Q: Which surface of the target does this nanobody cover, and what am I looking at in these two sequences?

The target: MARGTRGIGAGDTAPDFTLPDQSGNRVRLRDRLGERVVVLYFYPKDDTPGCTAEACAFRDSHEVFAEAGAEVIGISSDSVDRHAAFAGRHELPFTLLSDKGGAVRKDYGVPSVLGLLPGRVTYVIDRQGTVRHVFNSMTVIDKHVKEALSVVRDLAAVED

The starting nanobody: EVQLVESGGGLVQPGGSLRLSCAASDYPGSDDAMGWYRQAPGKGREFVAAILGDLKLWYADSVKGRFTISRDNSKNTVYLQMNSLRAEDTAVYYCAAQPAQGINRIYWGQGTQVTVSS

Backbone model:
């Protein structure tokens, strides 16, 4: 595991995991790869303004990601029930995973901010499970979506 | 390389106020996290307050309602207004900054002494 001081980066194999989604269904990362590129984004907490803005931005681009062969998956340490309420309130069409205890966040090496909050990091993972893009920013919300989409489209173009 | 310089410390009576400043140089971006930690004699460094961008603030429970963190329009300087000071606030106060990009690295200033004594 290459998650020492720098965490998972481009070129690394994405750590696998199985976590419950907002409906309580168990979702394994490797089961979603192979047919689709996965845009996996870690965020601090449901129902905060920044996390709401980020989820809504991914929602608003949902069809474009899907047409480019990608699935968006959000992950935080909120409970299944909190994810269900959050997704319902904002009509989020994509999967939210509950990482209680933060084990998956630690496997990816997602940094904390000043020791206070889990970070906000977006990964684009290709169908072979290789990380192709990492973007870490607590504040530049729209770049999480825009850069992920650009990489997804680049991957789709190579496949053609 | 980011360099942080604190100022504004000093001796003050209980119930008094001080305003700390932290000027940053070579700062790559305006959306970085900045904050204050403190270290009393014989204790570890503890969190006091932080600001992430212009809108997100955190405070330690022990200072909430008494301390206010703010950032000026240049965004290269962060302030800590400390009101209703108590003896337990006596410590060296360190400015911290964490760039928005890259590995989890925190830059520290050299510290400024705050002493609350009657």
């Amino acid at each position: 595991m290459a998650r020492g001081t720098r965490g998972i980066g481009a070129g690394d194999t994405a750590p696998d995991f199985t976590l419950p989604d907002q409906s309580g269904n168990r979702v394994r990362l490797r089961d979603r790869l192979g047919e689709r590129v996965v845009v996996l984004y870690f965020y601090p907490k449901d129902d905060t303004p920044g996390c709401t803005a980020e989820a809504c931005a991914f929602r608003d681009s949902h069809e474009v990601f899907a047409e480019a062969g990608a699935e968006v998956i959000g992950i935080s340490s909120d409970s299944v029930d909190r994810h269900a309420a959050f997704a319902g309130r904002h009509e989020l069409p994509f999967t939210l995973l509950s990482d209680k205890g933060g084990a998956v966040r630690k496997d990816y090496g997602v940094p904390s901010v000043l020791g206070l909050l889990p970070g906000r990091v977006t990964y684009v993972i290709d169908r072979q499970g290789t990380v192709r893009h990492v973007f870490n920013s607590m504040t530049v919300i729209d770049k999480h979506v825009k850069e992920a989409l650009s990489v997804v489209r680049d991957l789709a173009a190579v496949e053609d | 390389e980011v360099q942080l310089v604190e100022s504004g410390g000093g001796l003050v009576q209980p119930g008094g106020s001080l305003r700390l400043s932290c000027a940053a140089s070579d700062y790559p971006g305006s959306d970085d996290a900045m904050g204050w930690y403190r270290q009393a004699p014989g204790k570890g460094r503890e969190f006091v307050a932080a600001i992430l961008g212009d809108l997100k603030l955190w405070y330690a429970d022990s200072v909430k309602g008494r301390f206010t963190i703010s950032r000026d329009n240049s965004k290269n300087t962060v302030y800590l207004q400390m009101n209703s000071l108590r003896a337990e606030d006596t410590a060296v106060y360190y400015c911290a900054a964490q760039p928005a990009q890259g590995i989890n690295r925190i830059y520290w200033g050299q510290g400024t002494q705050v002493t609350v004594s009657s």

A: It covers two loop segments and an adjoining piece of strand on a bacterial thioredoxin-dependent peroxiredoxin. All the structures and outcomes here are computed predictions, and nothing is measured. Numbering runs sequentially along each chain, without an antibody scheme. Each candidate is compared with its parent, the best design up to that point.

Q: The first candidate is L52→F/W58→L/Q101→E, with two mutations in CDR2 and one in CDR3. What do the old residues touch, and how does it fare?

A: The starting design has no reliable placement on the target, so their contacts are unknown. The candidate ranks better and becomes the parent. F52 lies against the target's V113, L116 and L117, and L58 also meets L117. E101 rests on target F135 and forms a salt bridge with K143. Both hydrophobic packing and charge pairing may help, but their shares cannot be separated.

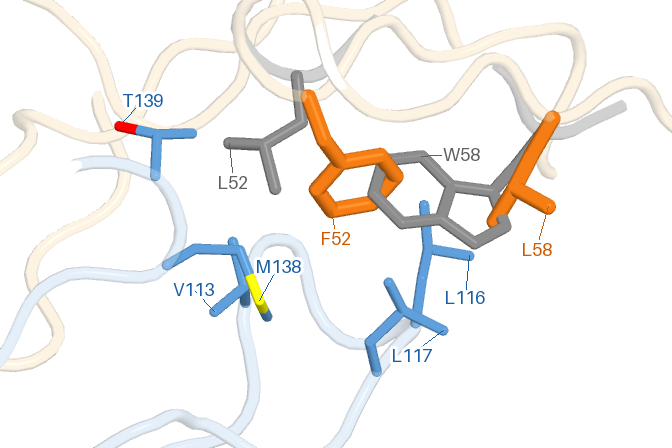
L52→F/W58→L near target V113, L116 and L117, with old side chains gray, new ones orange and target residues blue. Throughout, dashed lines are the polar contacts of just the one model drawn; the text counts only contacts that most of the models share.

Q: What about G35→N/L55→M/K56→R?

A: In the parent, G35 of CDR1 grazes target L114. In CDR2, L55 sits against target T139 and K56 just reaches L117. This candidate ranks far worse, and its placement becomes uncertain. A side chain where the glycine was could crowd L114, though either CDR2 mutation might also be responsible.

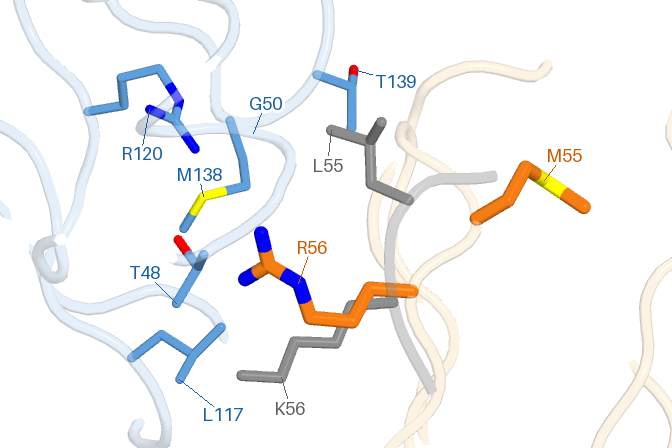
K56→R/L55→M overlaid on the parent's pose, near target L117, M138 and T139.

Q: And A97→T/I106→A, both in CDR3?

A: Both old residues meet target L114, A97 lightly and I106 more fully. The pair ranks worse, with no dependable pose. Shortening the isoleucine plausibly removes cover from that leucine, while threonine brings a polar group close to it.

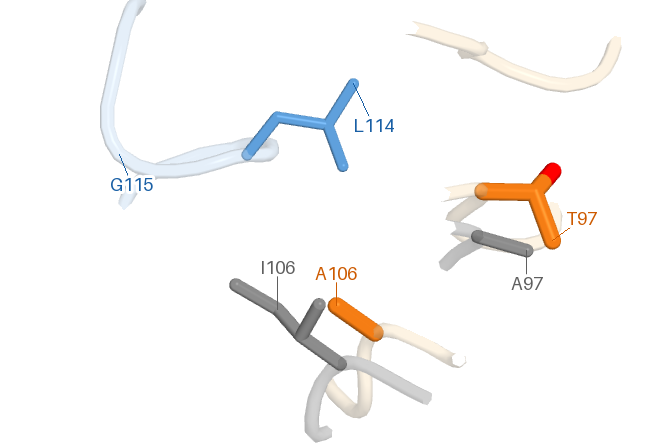
I106→A/A97→T beside target L114 and G115.

Q: What does F52→D do by itself?

A: It replaces the ring that lies on the target's V113, L116 and L117. The result ranks far worse, and no clear binding arrangement emerges. As the only mutation, it accounts for the drop. Aspartate probably covers too little of this nonpolar patch, and burying its charge there would be costly.

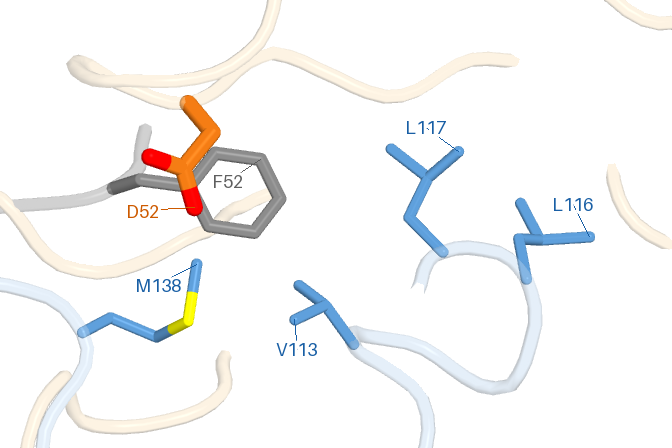
F52→D with target V113, L116, L117 and M138.

Q: How does L55→V/I106→K compare?

A: The parent's L55 contacts target T139, and its I106 contacts target L114. With both replaced, the design ranks worse and cannot be placed reliably. Lysine's charge may be unwelcome beside a leucine, or the shorter valine may lose its reach.

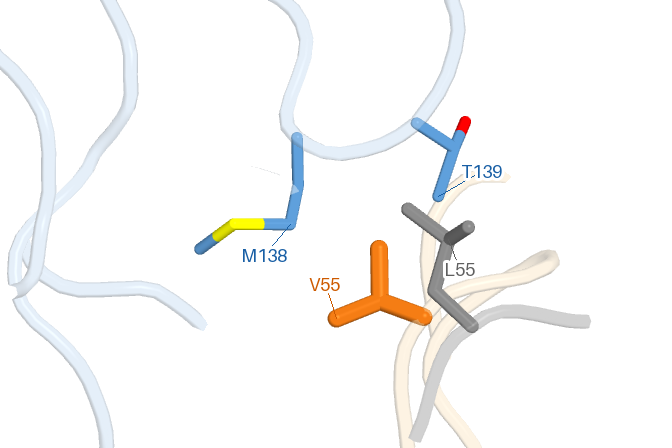
L55→V overlaid on the parent's pose, beside target M138 and T139.

Q: What happens with G35→D/L55→I/I106→L?

A: G35 and I106 border target L114, the glycine only faintly, while L55 meets target T139. This combination ranks far worse and leaves the pose unresolved. Aspartate next to a hydrophobic residue is a natural suspect. However, exchanging leucine and isoleucine moves a branch point, which can also upset a close fit.

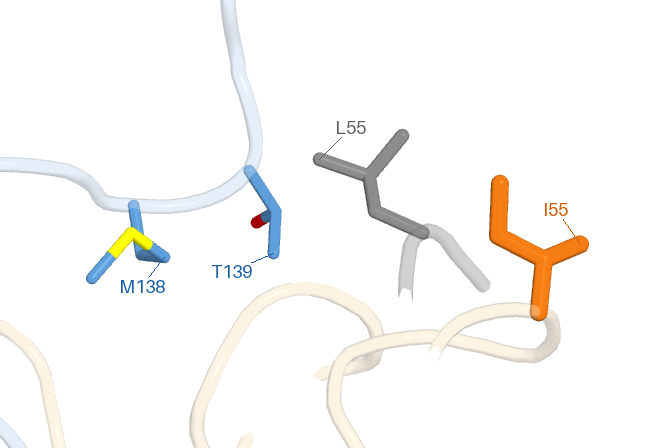
L55→I superimposed on the parent's pose, with target M138 and T139.

Q: Suppose the mutations are F52→Y/L55→I/E101→T?

A: F52 covers the target's V113, L116 and L117, L55 touches its T139, and E101 engages its F135 and K143. The candidate ranks worse, without a trustworthy pose. Threonine cannot keep the salt bridge, and tyrosine adds a hydroxyl near nonpolar side chains. Either could matter, as could the isoleucine.

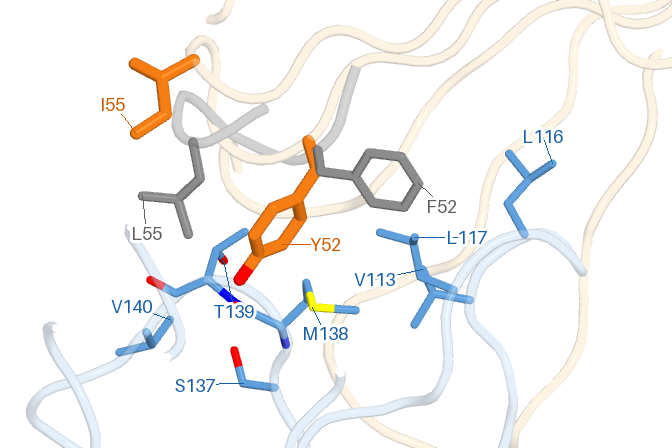
F52→Y/L55→I overlaid on the parent's pose, near target V113, L116, L117 and T139.

Q: Where does F52→L/A96→Y/A100→F land?

A: Besides removing the ring from that same patch, it enlarges two CDR3 alanines: A96, which brushes target L114, and A100, which brushes target N136 and S137. It ranks far worse, and its position on the target is unclear. The new aromatic residues may need more room than is available, so leucine at 52 cannot be singled out.

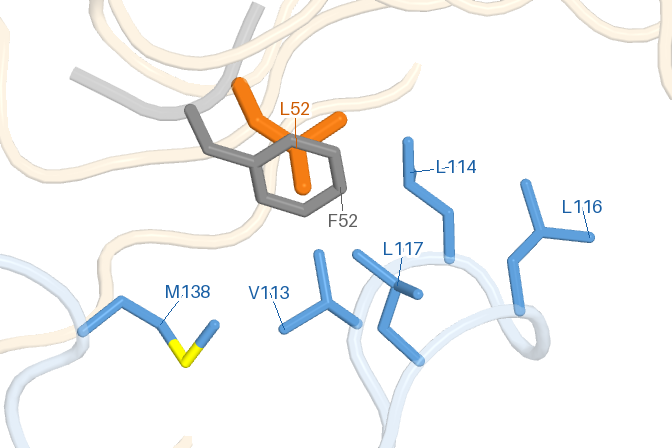
F52→L among target V113, L114, L116 and L117.

Q: And L55→Q/I106→R?

A: These again replace the binder's contacts with target T139 and L114, respectively. The design ranks worse, with no settled pose to inspect. Trading hydrophobic side chains for polar ones may cost packing, although neither mutation is isolated.

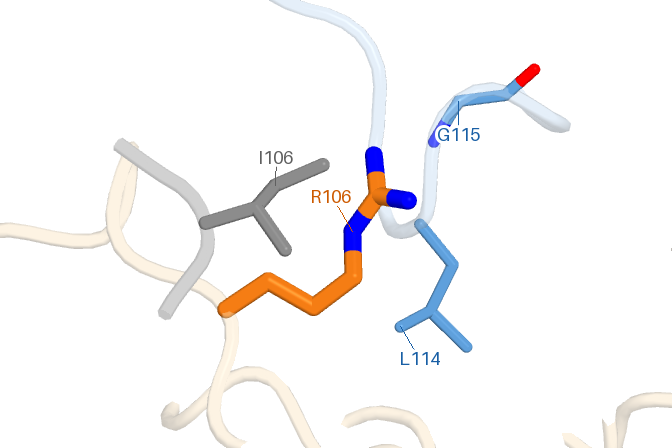
I106→R next to target L114 and G115.

Q: What does A100→L do alone?

A: The alanine only skims target N136 and S137. With leucine the design ranks about the same, so the parent stays. L100 reaches the target's V113 and M138, but binder E101 loses both its contact with F135 and its salt bridge to K143. The gain and the losses may cancel.

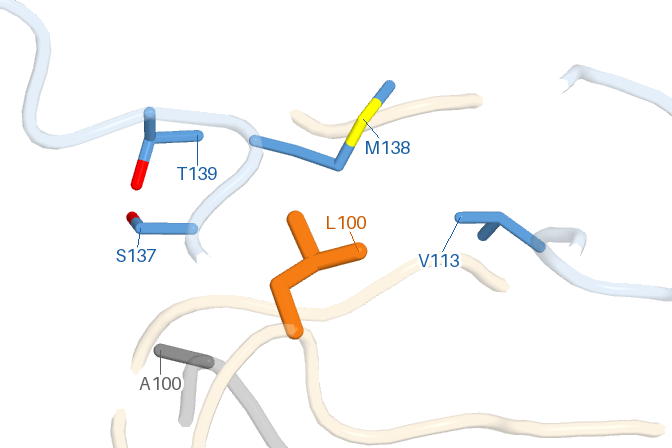
A100→L with target V113, S137, M138 and T139.

Q: What about the combination M34→N/A100→L/G102→N?

A: M34 in CDR1 grazes target L114, A100 has the same faint contacts as before, and G102 in CDR3 has no consistent partner. This candidate ranks better and is the new parent. The pose shifts, and L100 now adds a backbone-to-backbone hydrogen bond with target M138 to its packing against V113 and M138. N34 and N102 only brush target L114 and N136, respectively.

Elsewhere, binder E101 gains a backbone hydrogen bond to target S137 and a contact with V140, while binder I103 meets P111. The binder's L55, L58 and E101 let go of T139, L117 and F135, respectively. Since A100→L alone makes little difference, one or both asparagines probably help CDR3 settle into this arrangement.

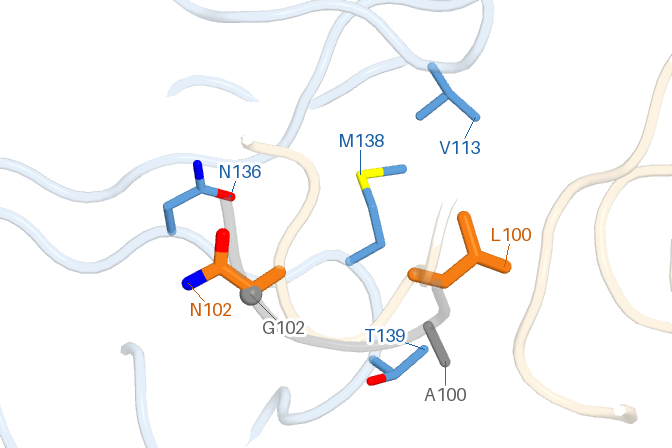
A100→L/G102→N near target V113, N136 and M138, with the old binder overlaid on the new pose.

Q: How does I103→L fare?

A: I103 in CDR3 lies against the target's P111, S112, V113 and M138. Leucine ranks better and is carried forward. It keeps those contacts except S112. Binder L58 picks up target L116, while binder Q98 loses its packing on V113 and N104 its hydrogen bond to N136. Leucine's shape may fit more comfortably, but the contacts do not clearly explain the gain.

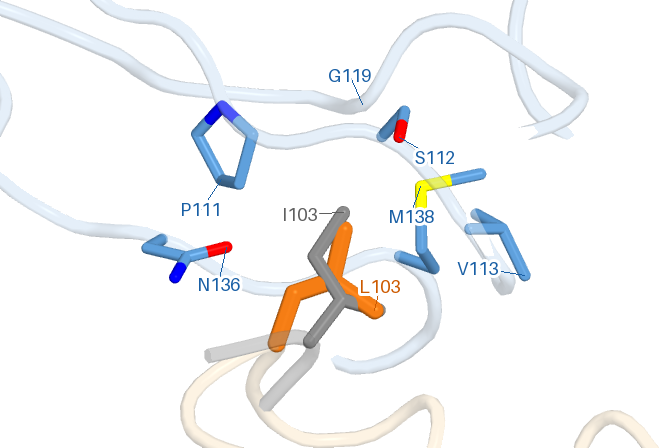
I103→L among target P111, S112, V113 and M138.

Q: What comes of A96→I?

A: A96 makes only glancing contact with target L114. The candidate ranks roughly level with the parent and is not kept. I96 does press against L114, and binder L103 gains a backbone hydrogen bond to target N136. Possibly offsetting this, binder L58 and Q98 lose their packing on L116 and L114, and E101 loses its backbone bond to target S137.

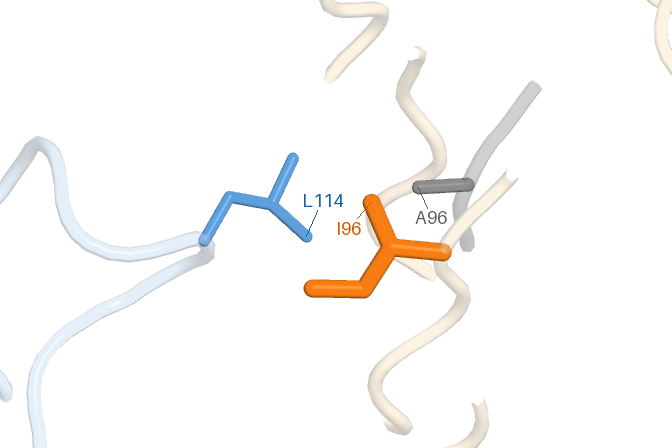
A96→I beside target L114.

Q: And S30→G/F52→I?

A: S30 in CDR1 has no lasting contact with the target, whereas F52 still covers its V113, L116 and L117. Together the mutations rank better, and both pass into the parent. I52 holds V113 and L117, G30 has no steady partner, and binder D31 now rests on target T139. Isoleucine may suit the shifted pose, or glycine may let CDR1 bend toward the target. Either way, position 52 does not require a ring in this setting.

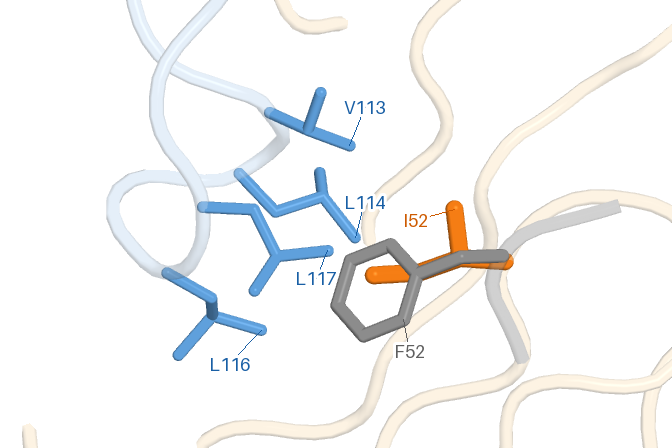
F52→I with target V113, L114, L116 and L117.

Q: What is the effect of E101→D?

A: E101 lies on target V140 and makes a backbone hydrogen bond to S137. Aspartate ranks worse, so glutamate stays. D101 merely grazes the target's N136, S137 and T139. Binder Q98 regains V113, but the binder's D31, K56 and I106 lose their packing on T139, L117 and L114. With the charge unchanged, glutamate's extra length is the likely advantage.

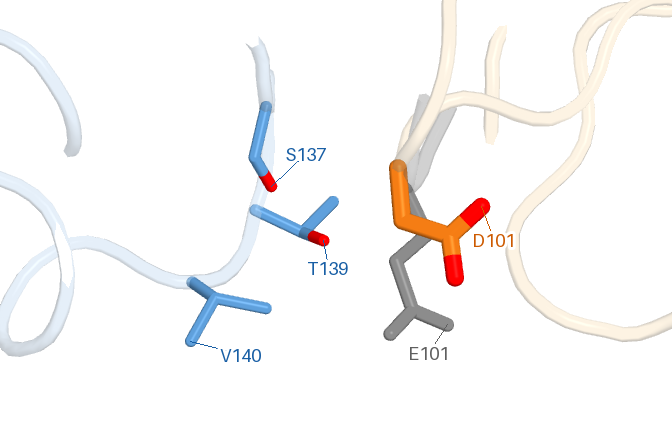
E101→D near target S137, T139 and V140.

Q: What about N104→D?

A: In the parent, this CDR3 asparagine is only just in touch with target N136. The candidate ranks better and replaces the parent. D104 forms a hydrogen bond to N136, plausibly because a carboxylate is a strong acceptor for an asparagine's amide.

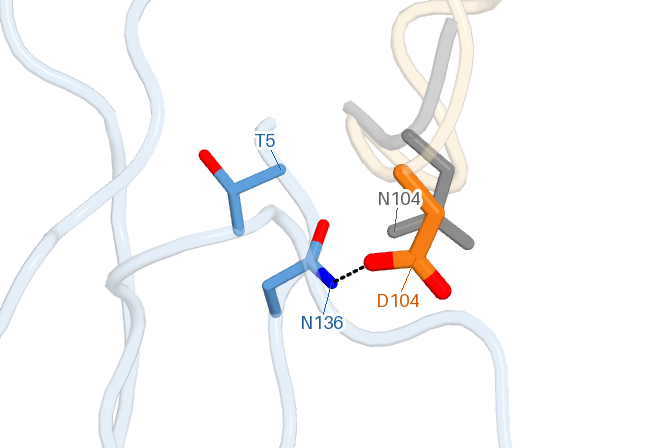
N104→D with target T5 and N136.

Q: Which design is best overall?

A: That one, which ranks far better than the start and has a confidently predicted interface. It carries S30→G/M34→N/L52→I/W58→L/A100→L/Q101→E/G102→N/I103→L/N104→D.

Its sequence: EVQLVESGGGLVQPGGSLRLSCAASDYPGGDDANGWYRQAPGKGREFVAAIIGDLKLLYADSVKGRFTISRDNSKNTVYLQMNSLRAEDTAVYYCAAQPLENLDRIYWGQGTQVTVSS

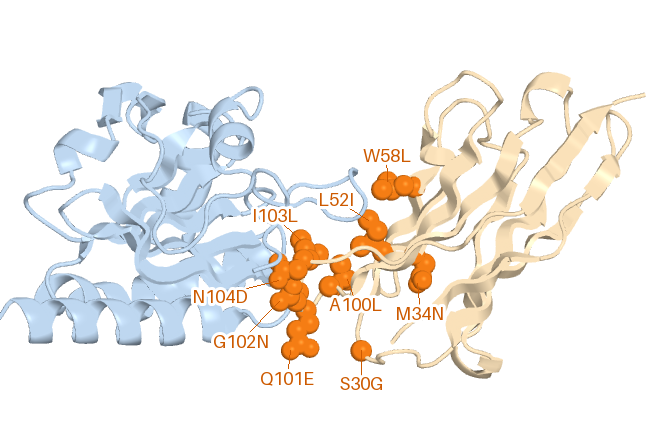
The whole final complex, with the target pale blue, the binder pale orange and side chains that differ from the start as orange spheres.

Q: So what does this target want from a binder?

A: The predictions favor nonpolar cover for the target loop from P111 to L117. The binder's I52 takes V113 and L117, with K56 also on L117. Its L58 and framework F47 take L116, and its A33 and I106 take L114. Binder Q98 and framework Y37 supply hydrogen bonds to that loop's backbone.

They also favor a CDR3 that links this loop to the target's N136 to V140 stretch. Leucines at binder positions 100 and 103 each contact V113 and M138 while making backbone hydrogen bonds. Glutamate at 101 reaches V140, and aspartate at 104 bonds to N136.

The clearest things to avoid in the binder are aspartate at 52 and shortening 101 to aspartate. Replacing G35, L55 or I106, or putting aromatics at 96 and 100, is also disfavored, though only on evidence from combined mutations. A new contact is not expected to improve binding when it costs others nearby.